Engineer: The target is a beta-lactamase-related domain-containing protein from Bacteroidota, possibly just one domain of it.

Target sequence: MNRFITLILLMLLFSIARGQKTVTNKLEDLSIAVKNGAYPNLEGLIINKDDKKIYENYFHGFSKDSLHDTRSAFKSVAGILIGIAIDRGFIKSADEKVYSYFPEYRPYGNWDALKDSMTIENLLEMKSGFDCEEWDGTKDCEDDMQTKQDWIKFCLDLPLKNKPGTRWDYTSINAVLLGGIIAHASHMTVSDFADLYLFKPLGITNYRWTKDSMGHETTAGSFYISTRDLNKIGQLVLADGVFKGKIIVSKKWIKVMTEKRHKIEDFSNVGISKNSTAIPQPTYYSYTWYNEEVKTESFNYNIVFASGNGGQYIMVVRELGLVVSFNGNSYNSSKSKLPFDIMIKYILPSFEQK

Starting 94-residue minibinder: MVDPRDLYRRYLDSGDDDISFADFFFRHLRRHSRDPDMADFFDDFLDDLDDDDDDDEKRSFRRFQRAFRERFGEDALSRALRDLFRQLMRRFFI

Predicted structure:
Amino acid sequence: MNRFITLILLMLLFSIARGQKTVTNKLEDLSIAVKNGAYPNLEGLIINKDDKKIYENYFHGFSKDSLHDTRSAFKSVAGILIGIAIDRGFIKSADEKVYSYFPEYRPYGNWDALKDSMTIENLLEMKSGFDCEEWDGTKDCEDDMQTKQDWIKFCLDLPLKNKPGTRWDYTSINAVLLGGIIAHASHMTVSDFADLYLFKPLGITNYRWTKDSMGHETTAGSFYISTRDLNKIGQLVLADGVFKGKIIVSKKWIKVMTEKRHKIEDFSNVGISKNSTAIPQPTYYSYTWYNEEVKTESFNYNIVFASGNGGQYIMVVRELGLVVSFNGNSYNSSKSKLPFDIMIKYILPSFEQK
Amino acid sequence: MVDPRDLYRRYLDSGDDDISFADFFFRHLRRHSRDPDMADFFDDFLDDLDDDDDDDEKRSFRRFQRAFRERFGEDALSRALRDLFRQLMRRFFI
Repeated sequence: MNRFITLILLMLLFSIARGQKTVTNKLEDLSIAVKNGAYPNLEGLIINKDDKKIYENYFHGFSKDSLHDTRSAFKSVAGILIGIAIDRGFIKSADEKVYSYFPEYRPYGNWDALKDSMTIENLLEMKSGFDCEEWDGTKDCEDDMQTKQDWIKFCLDLPLKNKPGTRWDYTSINAVLLGGIIAHASHMTVSDFADLYLFKPLGITNYRWTKDSMGHETTAGSFYISTRDLNKIGQLVLADGVFKGKIIVSKKWIKVMTEKRHKIEDFSNVGISKNSTAIPQPTYYSYTWYNEEVKTESFNYNIVFASGNGGQYIMVVRELGLVVSFNGNSYNSSKSKLPFDIMIKYILPSFEQK
Repeated sequence: MVDPRDLYRRYLDSGDDDISFADFFFRHLRRHSRDPDMADFFDDFLDDLDDDDDDDEKRSFRRFQRAFRERFGEDALSRALRDLFRQLMRRFFI
């Protein structure tokens, strides 16, 4: 072997090591920043790129086996479960009427004939029209529901404040009813349905549900899962409903579920940290999933995501083959949006193509 | 009225890590109050706020809304503040 071949091989190895070091350095910089007091409420972070886990870290006493409260990020899983129920013929379509799934609750409280027009799509889009305010600073309707014995009954008995399908208005009870519809349509508990058709196919075996006094599991939040298994949900979305060669949910459903469908007025998840370089872009909502362009002067990537209070995220960046899962405990804090700062400062710049 | 994004940016630029955005926002409203009854209200509310409210901004906005409504009643200004706080809470917490 002559000197020139040895030199070429050493330069090739050095180039490979330097490229790997650049990606590692930015993510190591994140880990160092957390150690130095940045992001004090971050619990876990996993980055999957092109079907390969490239970063996994846990902070502040959490570990790979820790179960995290997904909060409202679980509403996005409920959207997947509805798609599975439609694909398997338990539900005819998203145009099906909500109240047709609950004849056993008759007579319904606060009855309004417009309730007969409410569709599953109206729930998925946050356009049910229910009067169930959570965020105006007076009363939290989800807290009030949680004092009741039967949470499905509570939701069905709510008055309307808008005609179904006319106004975007976020409320957790829309997702609670999605769980009830799955249970009625399948003749299974929603936990058994999710286990059979979603969790087992994804290899998800360690999780915890919350339920009312009647045994109804909520699909609106208070569901506990590891950061690793949360990432598998994003991998499913990135792969258009396929996991390890199995079709779990249709590509058509994933597309509709994650498209830019309803623009949320004056809403953006970025520009929330000191010295942020973000250029705010509109946030869109479809079937329980958010969609936002994350833009700086250097890049613009589309992020499809699930979002939960305290810093729970499943972020899917199709352009980069990237799935990022976050868990955190910044509950009821503006700091719950700081995972977008991590995306902008550390993660997205690591994969830029110049 | 004040743009919440602009006020949040000012909070970040202040470098005050010891207080929440909600606390910063209420102090901003106090600083710009010209009505003596309003100033007294903010002074009383801010004294009560310094305990356990910094970690739960949703609770802080809820307590402010309740206290403001109790003091000044359900008028057009009170409704406008509720709508502003609803926009803030949704923007940062969902």

What is the site like?

Analyst: Mostly loops and short helices. The target offers an acidic loop around Trp135, a hydrophobic stretch including Phe267 and Val270, and a polar segment from Asn332 to Lys337. All structures and binding outcomes here are computed, not measured.

Engineer: Substitutions are in the binder, and their contact partners belong to the target. Tyr8, in helix 1, rests against Ile272 and Ser334. What consequence does Tyr8Trp have?

Analyst: Predicted binding is about unchanged, so Tyr8 stays. Tryptophan keeps only the Ser334 contact; the larger ring apparently adds nothing.

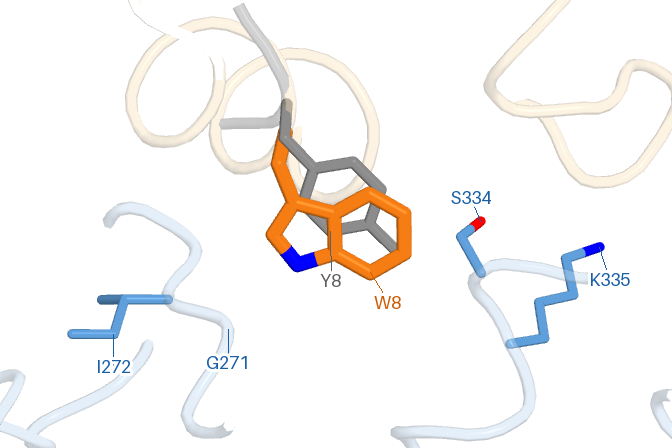
Tyr8Trp near target Ile272 and Ser334, with the old side chain gray, the new one orange and target residues blue. In every panel, a dashed line is a polar contact in that particular model; the discussion ignores those that don't recur across predictions.

Engineer: Besides Tyr8, Lys58 in helix 4 and Phe93 in helix 5 meet the target. Both touch Trp135 and Asn332, and Lys58 forms a salt bridge with Asp140. Do Tyr8Asn, Lys58Gln and Phe93Trp together improve binding?

Analyst: No, predicted binding is far worse, and no reliable pose emerges. Losing a ring, losing a charge or crowding the interface could each contribute.

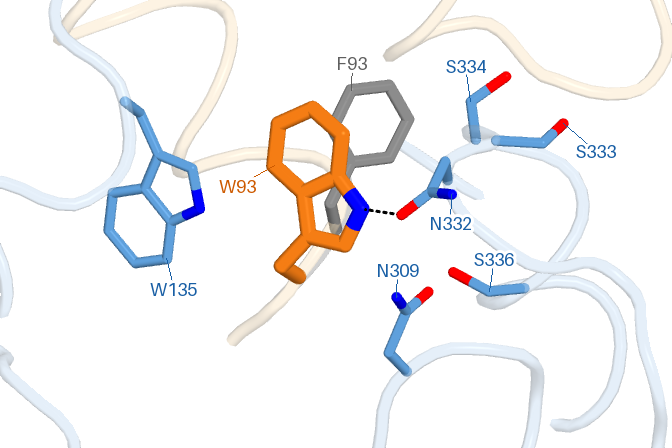
Phe93Trp near target Trp135, Asn332 and Ser333.

Engineer: Asp56, in a loop, hydrogen-bonds to Asn332. Is Asp56Ser a gain, a loss or neutral?

Analyst: A predicted loss, with the binder's placement uncertain. Serine may be too short to preserve that bond.

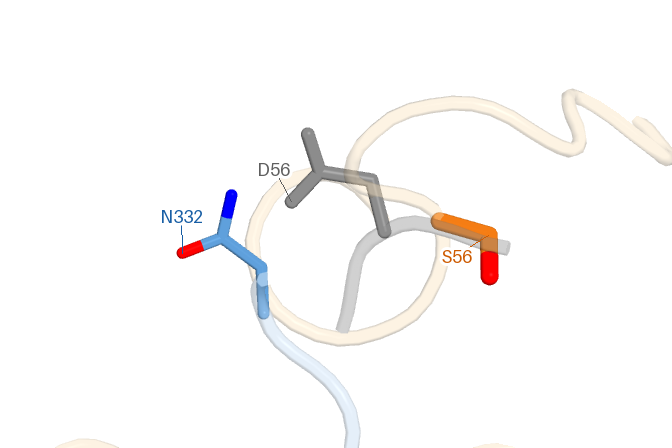
Asp56Ser beside target Asn332.

Engineer: In helix 5, Arg90 touches Trp135 and Arg91 grazes Phe267 and Lys337. Asp50 and Gln87 have no steady partners. Is binding better after Asp50Ala, Gln87Asn, Arg90Met and Arg91Tyr?

Analyst: Better, yes, in the prediction, making this the best design so far. Met90 contacts Trp135 and Trp168, while Tyr91 lies against Phe267 and hydrogen-bonds to the Ser268 backbone. Less polar side chains probably suit these aromatic surfaces, though no substitution is isolated.

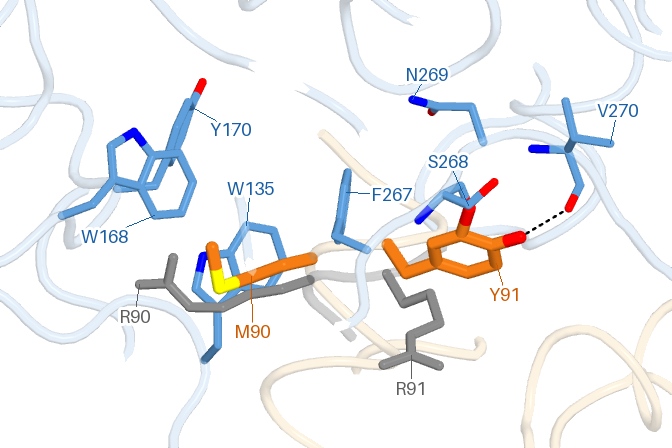
Arg91Tyr and Arg90Met near target Trp135, Trp168, Phe267 and Ser268.

Engineer: Arg86, in helix 5, forms salt bridges with Glu133 and Asp169. Arg9 touches Ser273, and Asp6 has no stable contact. What are Asp6Met, Arg9Trp, Arg86Tyr and the reversal Tyr91Arg likely to do?

Analyst: Likely diminish binding greatly; the model finds no dependable pose. Removing Arg86's charge and Tyr91's ring are both plausible causes.

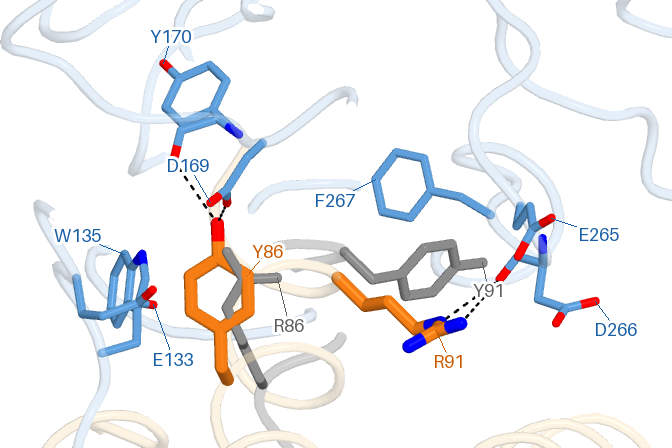
Arg86Tyr and Tyr91Arg near target Glu133, Asp169 and Phe267.

Engineer: At the start of helix 1, Arg5 brushes Gly271, while Pro4 and Asp6 hold no steady contacts. What follows from Pro4Val, Arg5Pro and Asp6Ala?

Analyst: Predicted binding becomes stronger, and all three carry forward. The pose shifts: Val4 meets Val270 and forms a backbone hydrogen bond with it, and Tyr8 reaches Ile279, although Tyr91 loses its Ser268 bond. Replacing proline frees a backbone NH, which may help.

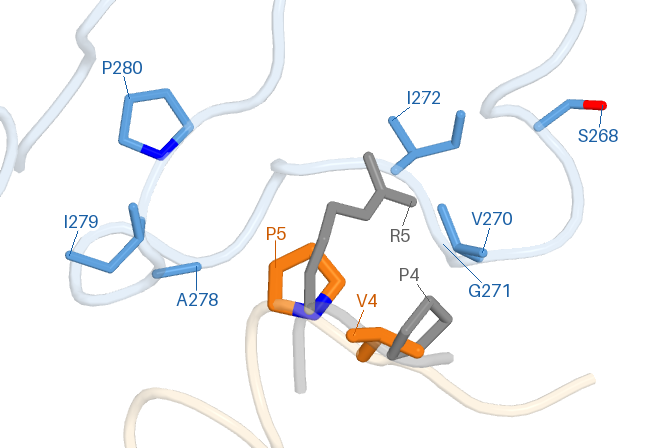
Arg5Pro and Pro4Val near target Val270, Gly271 and Ile279.

Engineer: Lys58 still touches Trp135 and pairs with Asp140. Does Lys58Ser improve binding?

Analyst: No, it is predicted to worsen it, so lysine stays. Serine contacts only Asn332. Reaching the acidic loop seems to require a long, positive side chain.

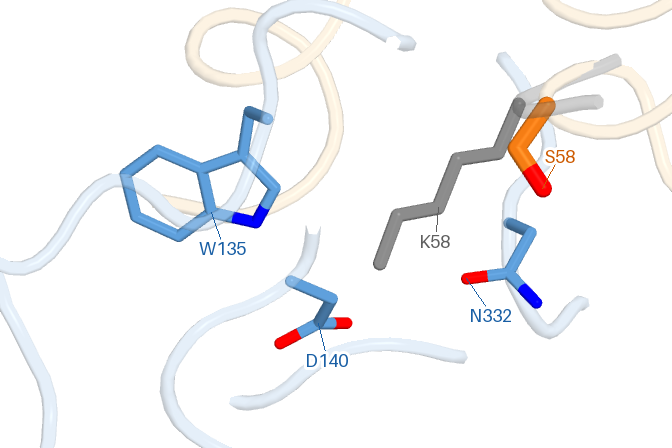
Lys58Ser near target Trp135, Asp140 and Asn332.

Engineer: Val4 holds Val270, Arg62 in helix 4 touches Gly137, Met90 meets Trp135, Trp168 and Phe267, and Tyr91 contacts Phe267, Gln281 and Lys337. How would you label Val4Pro, Arg62Met, Met90Arg and Tyr91Arg together?

Analyst: A predicted loss, with a shifted pose. Pro4 releases Val270, Met62 adds Lys139, Arg90 pairs with Asp169, and Arg91 bonds to the Asp266 backbone. The new polar contacts apparently cannot replace the hydrophobic packing.

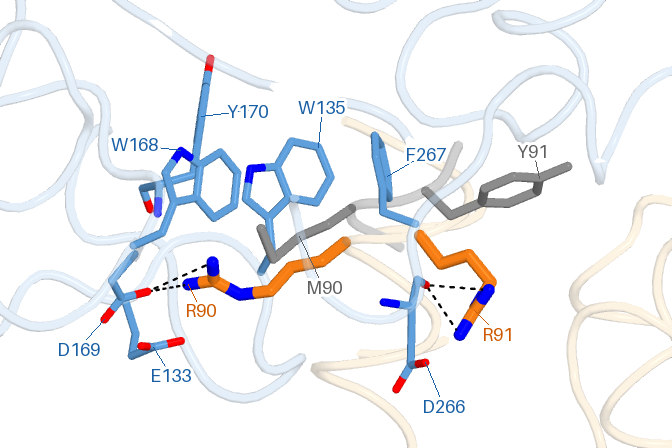
Tyr91Arg and Met90Arg near target Trp135, Asp169, Asp266 and Phe267.

Engineer: Terminal Ile94 sits among Trp135, Tyr170, Phe267 and Tyr290. Arg86 now also pairs with Asp266, and Val2 skims Val270. Is binding better after Val2Ile, Arg86Ile and Ile94Phe, or not?

Analyst: Not. The prediction is much worse, without a trustworthy pose. Phenylalanine may overfill that aromatic pocket, but losing Arg86's salt bridges could equally explain it.

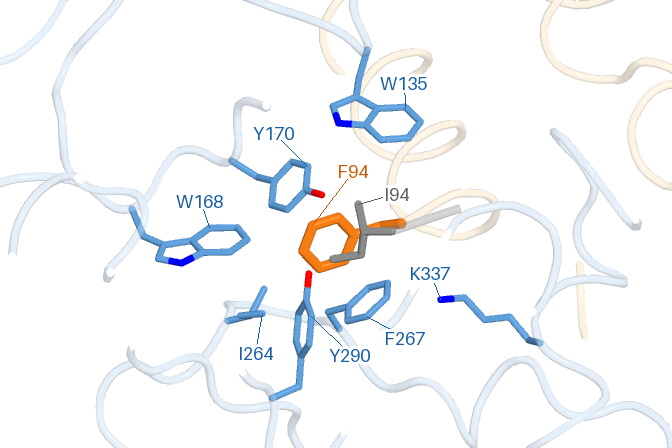
Ile94Phe among target Trp135, Tyr170, Phe267 and Tyr290.

Engineer: Leu88, in helix 5, leans on Val270. What is Leu88Thr likely to do?

Analyst: Likely enhance binding, so it becomes the best design so far. Threonine scarcely reaches Val270, but in helix 4, Arg62 and Arg69 gain bonds to Asp136, and Arg66 meets Gly137. The smaller residue may let the binder settle differently; its own contacts don't explain the gain.

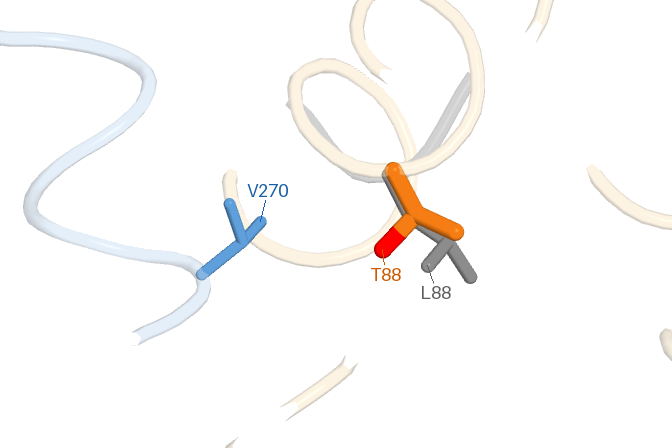
Leu88Thr beside target Val270.

Engineer: Leu84, one turn earlier, also contacts Val270. What consequence does Leu84Asp have?

Analyst: Predicted binding becomes weaker, so leucine stays. Aspartate loses the contact, probably because a carboxylate is a poor neighbor for valine.

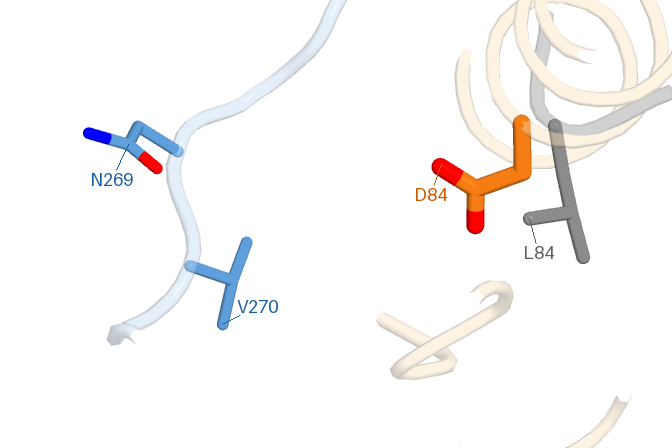
Leu84Asp near target Asn269 and Val270.

Engineer: Val4 grips Val270, and Pro5 lightly touches nearby loop residues. Tyr91 bonds to the Ile279 backbone and rests on Gln281 and Lys337. Do Val4Ile, Pro5Leu and Tyr91Gln help?

Analyst: No, modelled binding is far worse. The pose moves, Ile4 loses Val270, Leu5 only grazes Ser268, and Gln91 turns to Asp266 and Phe267. Disturbing two anchors together is a plausible cause.

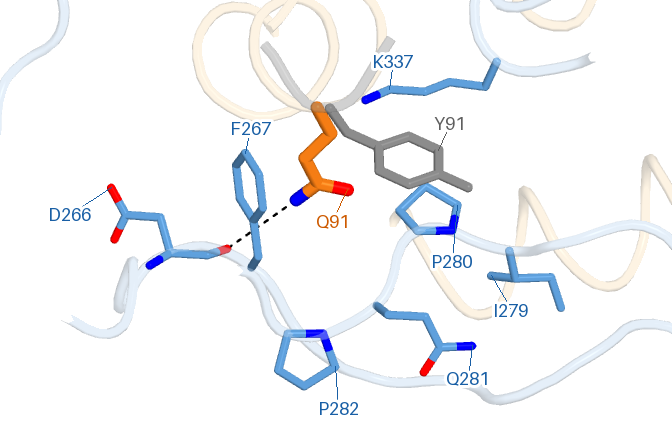
Tyr91Gln near target Asp266, Phe267, Ile279 and Gln281.

Engineer: Met1 touches Asn269 and Gly271, and Asp56 bonds to Asn332. Arg62 bonds to the backbones of Asp136 and Lys139, and Asn87 to that of Asp266. Are Met1Lys, Asp56Gln, Arg62Asn and Asn87Asp a gain, a loss or neutral?

Analyst: A large predicted loss. All those hydrogen bonds disappear, and Lys1 and Asp87 have no steady partners. Asp87 may be repelled by Asp266, though the blame cannot be divided.

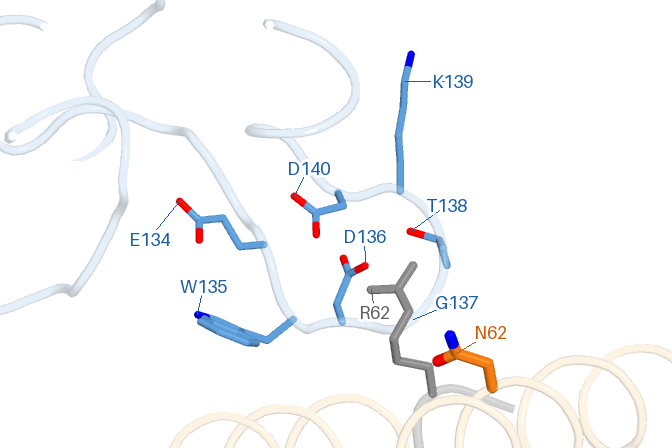
Arg62Asn beside target Asp136, Gly137 and Lys139.

Engineer: Arg62 retains those backbone bonds in the best design so far. Is binding better after Arg62Tyr alone?

Analyst: Not better; the prediction is about unchanged, so arginine stays. Tyrosine bonds to the Glu134 backbone and lies against Trp135 and Gly137, perhaps offsetting the contacts lost by Arg62, Arg66 and Arg69.

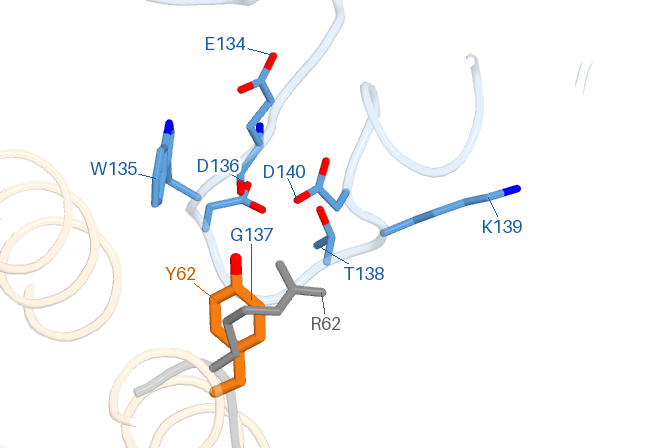
Arg62Tyr near target Glu134, Trp135 and Gly137.

Engineer: Which design is best overall?

Analyst: The one from the Leu88Thr step, which also carries Pro4Val, Arg5Pro, Asp6Ala, Asp50Ala, Gln87Asn, Arg90Met and Arg91Tyr. It is predicted to bind far better than the start, with a confidently modelled interface.

Final sequence: MVDVPALYRRYLDSGDDDISFADFFFRHLRRHSRDPDMADFFDDFLDDLADDDDDDEKRSFRRFQRAFRERFGEDALSRALRDLFRNTMMYFFI

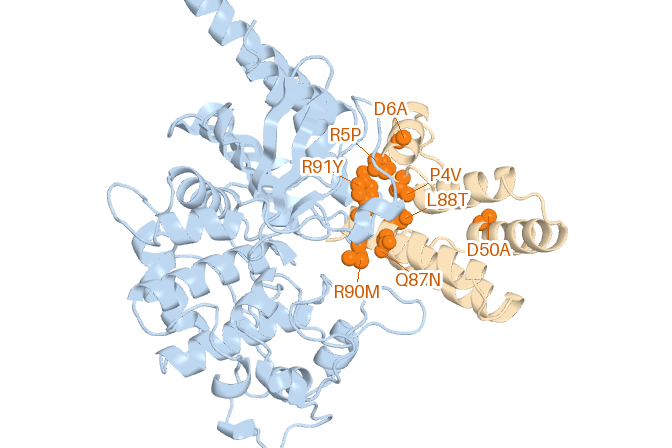
The final complex, with the target pale blue, the binder pale orange and side chains differing from the start as orange spheres.

Engineer: What does this target want from a binder?

Analyst: The predictions favor hydrophobic Met90, Phe93 and Ile94 around the target's Trp135, aromatic Tyr91 near its Lys337, and Val4 and Leu84 against its Val270. They favor positive Lys58 and Arg86 facing target carboxylates, and Asp56 bonding to Asn332. Binder position 88 does better with threonine than leucine, while position 8 tolerates tryptophan and 62 tolerates tyrosine.

Single substitutions argue against serine at 56 or 58 and aspartate at 84. Removing Arg86 or Tyr91 also looks costly, although that evidence comes only from combined substitutions.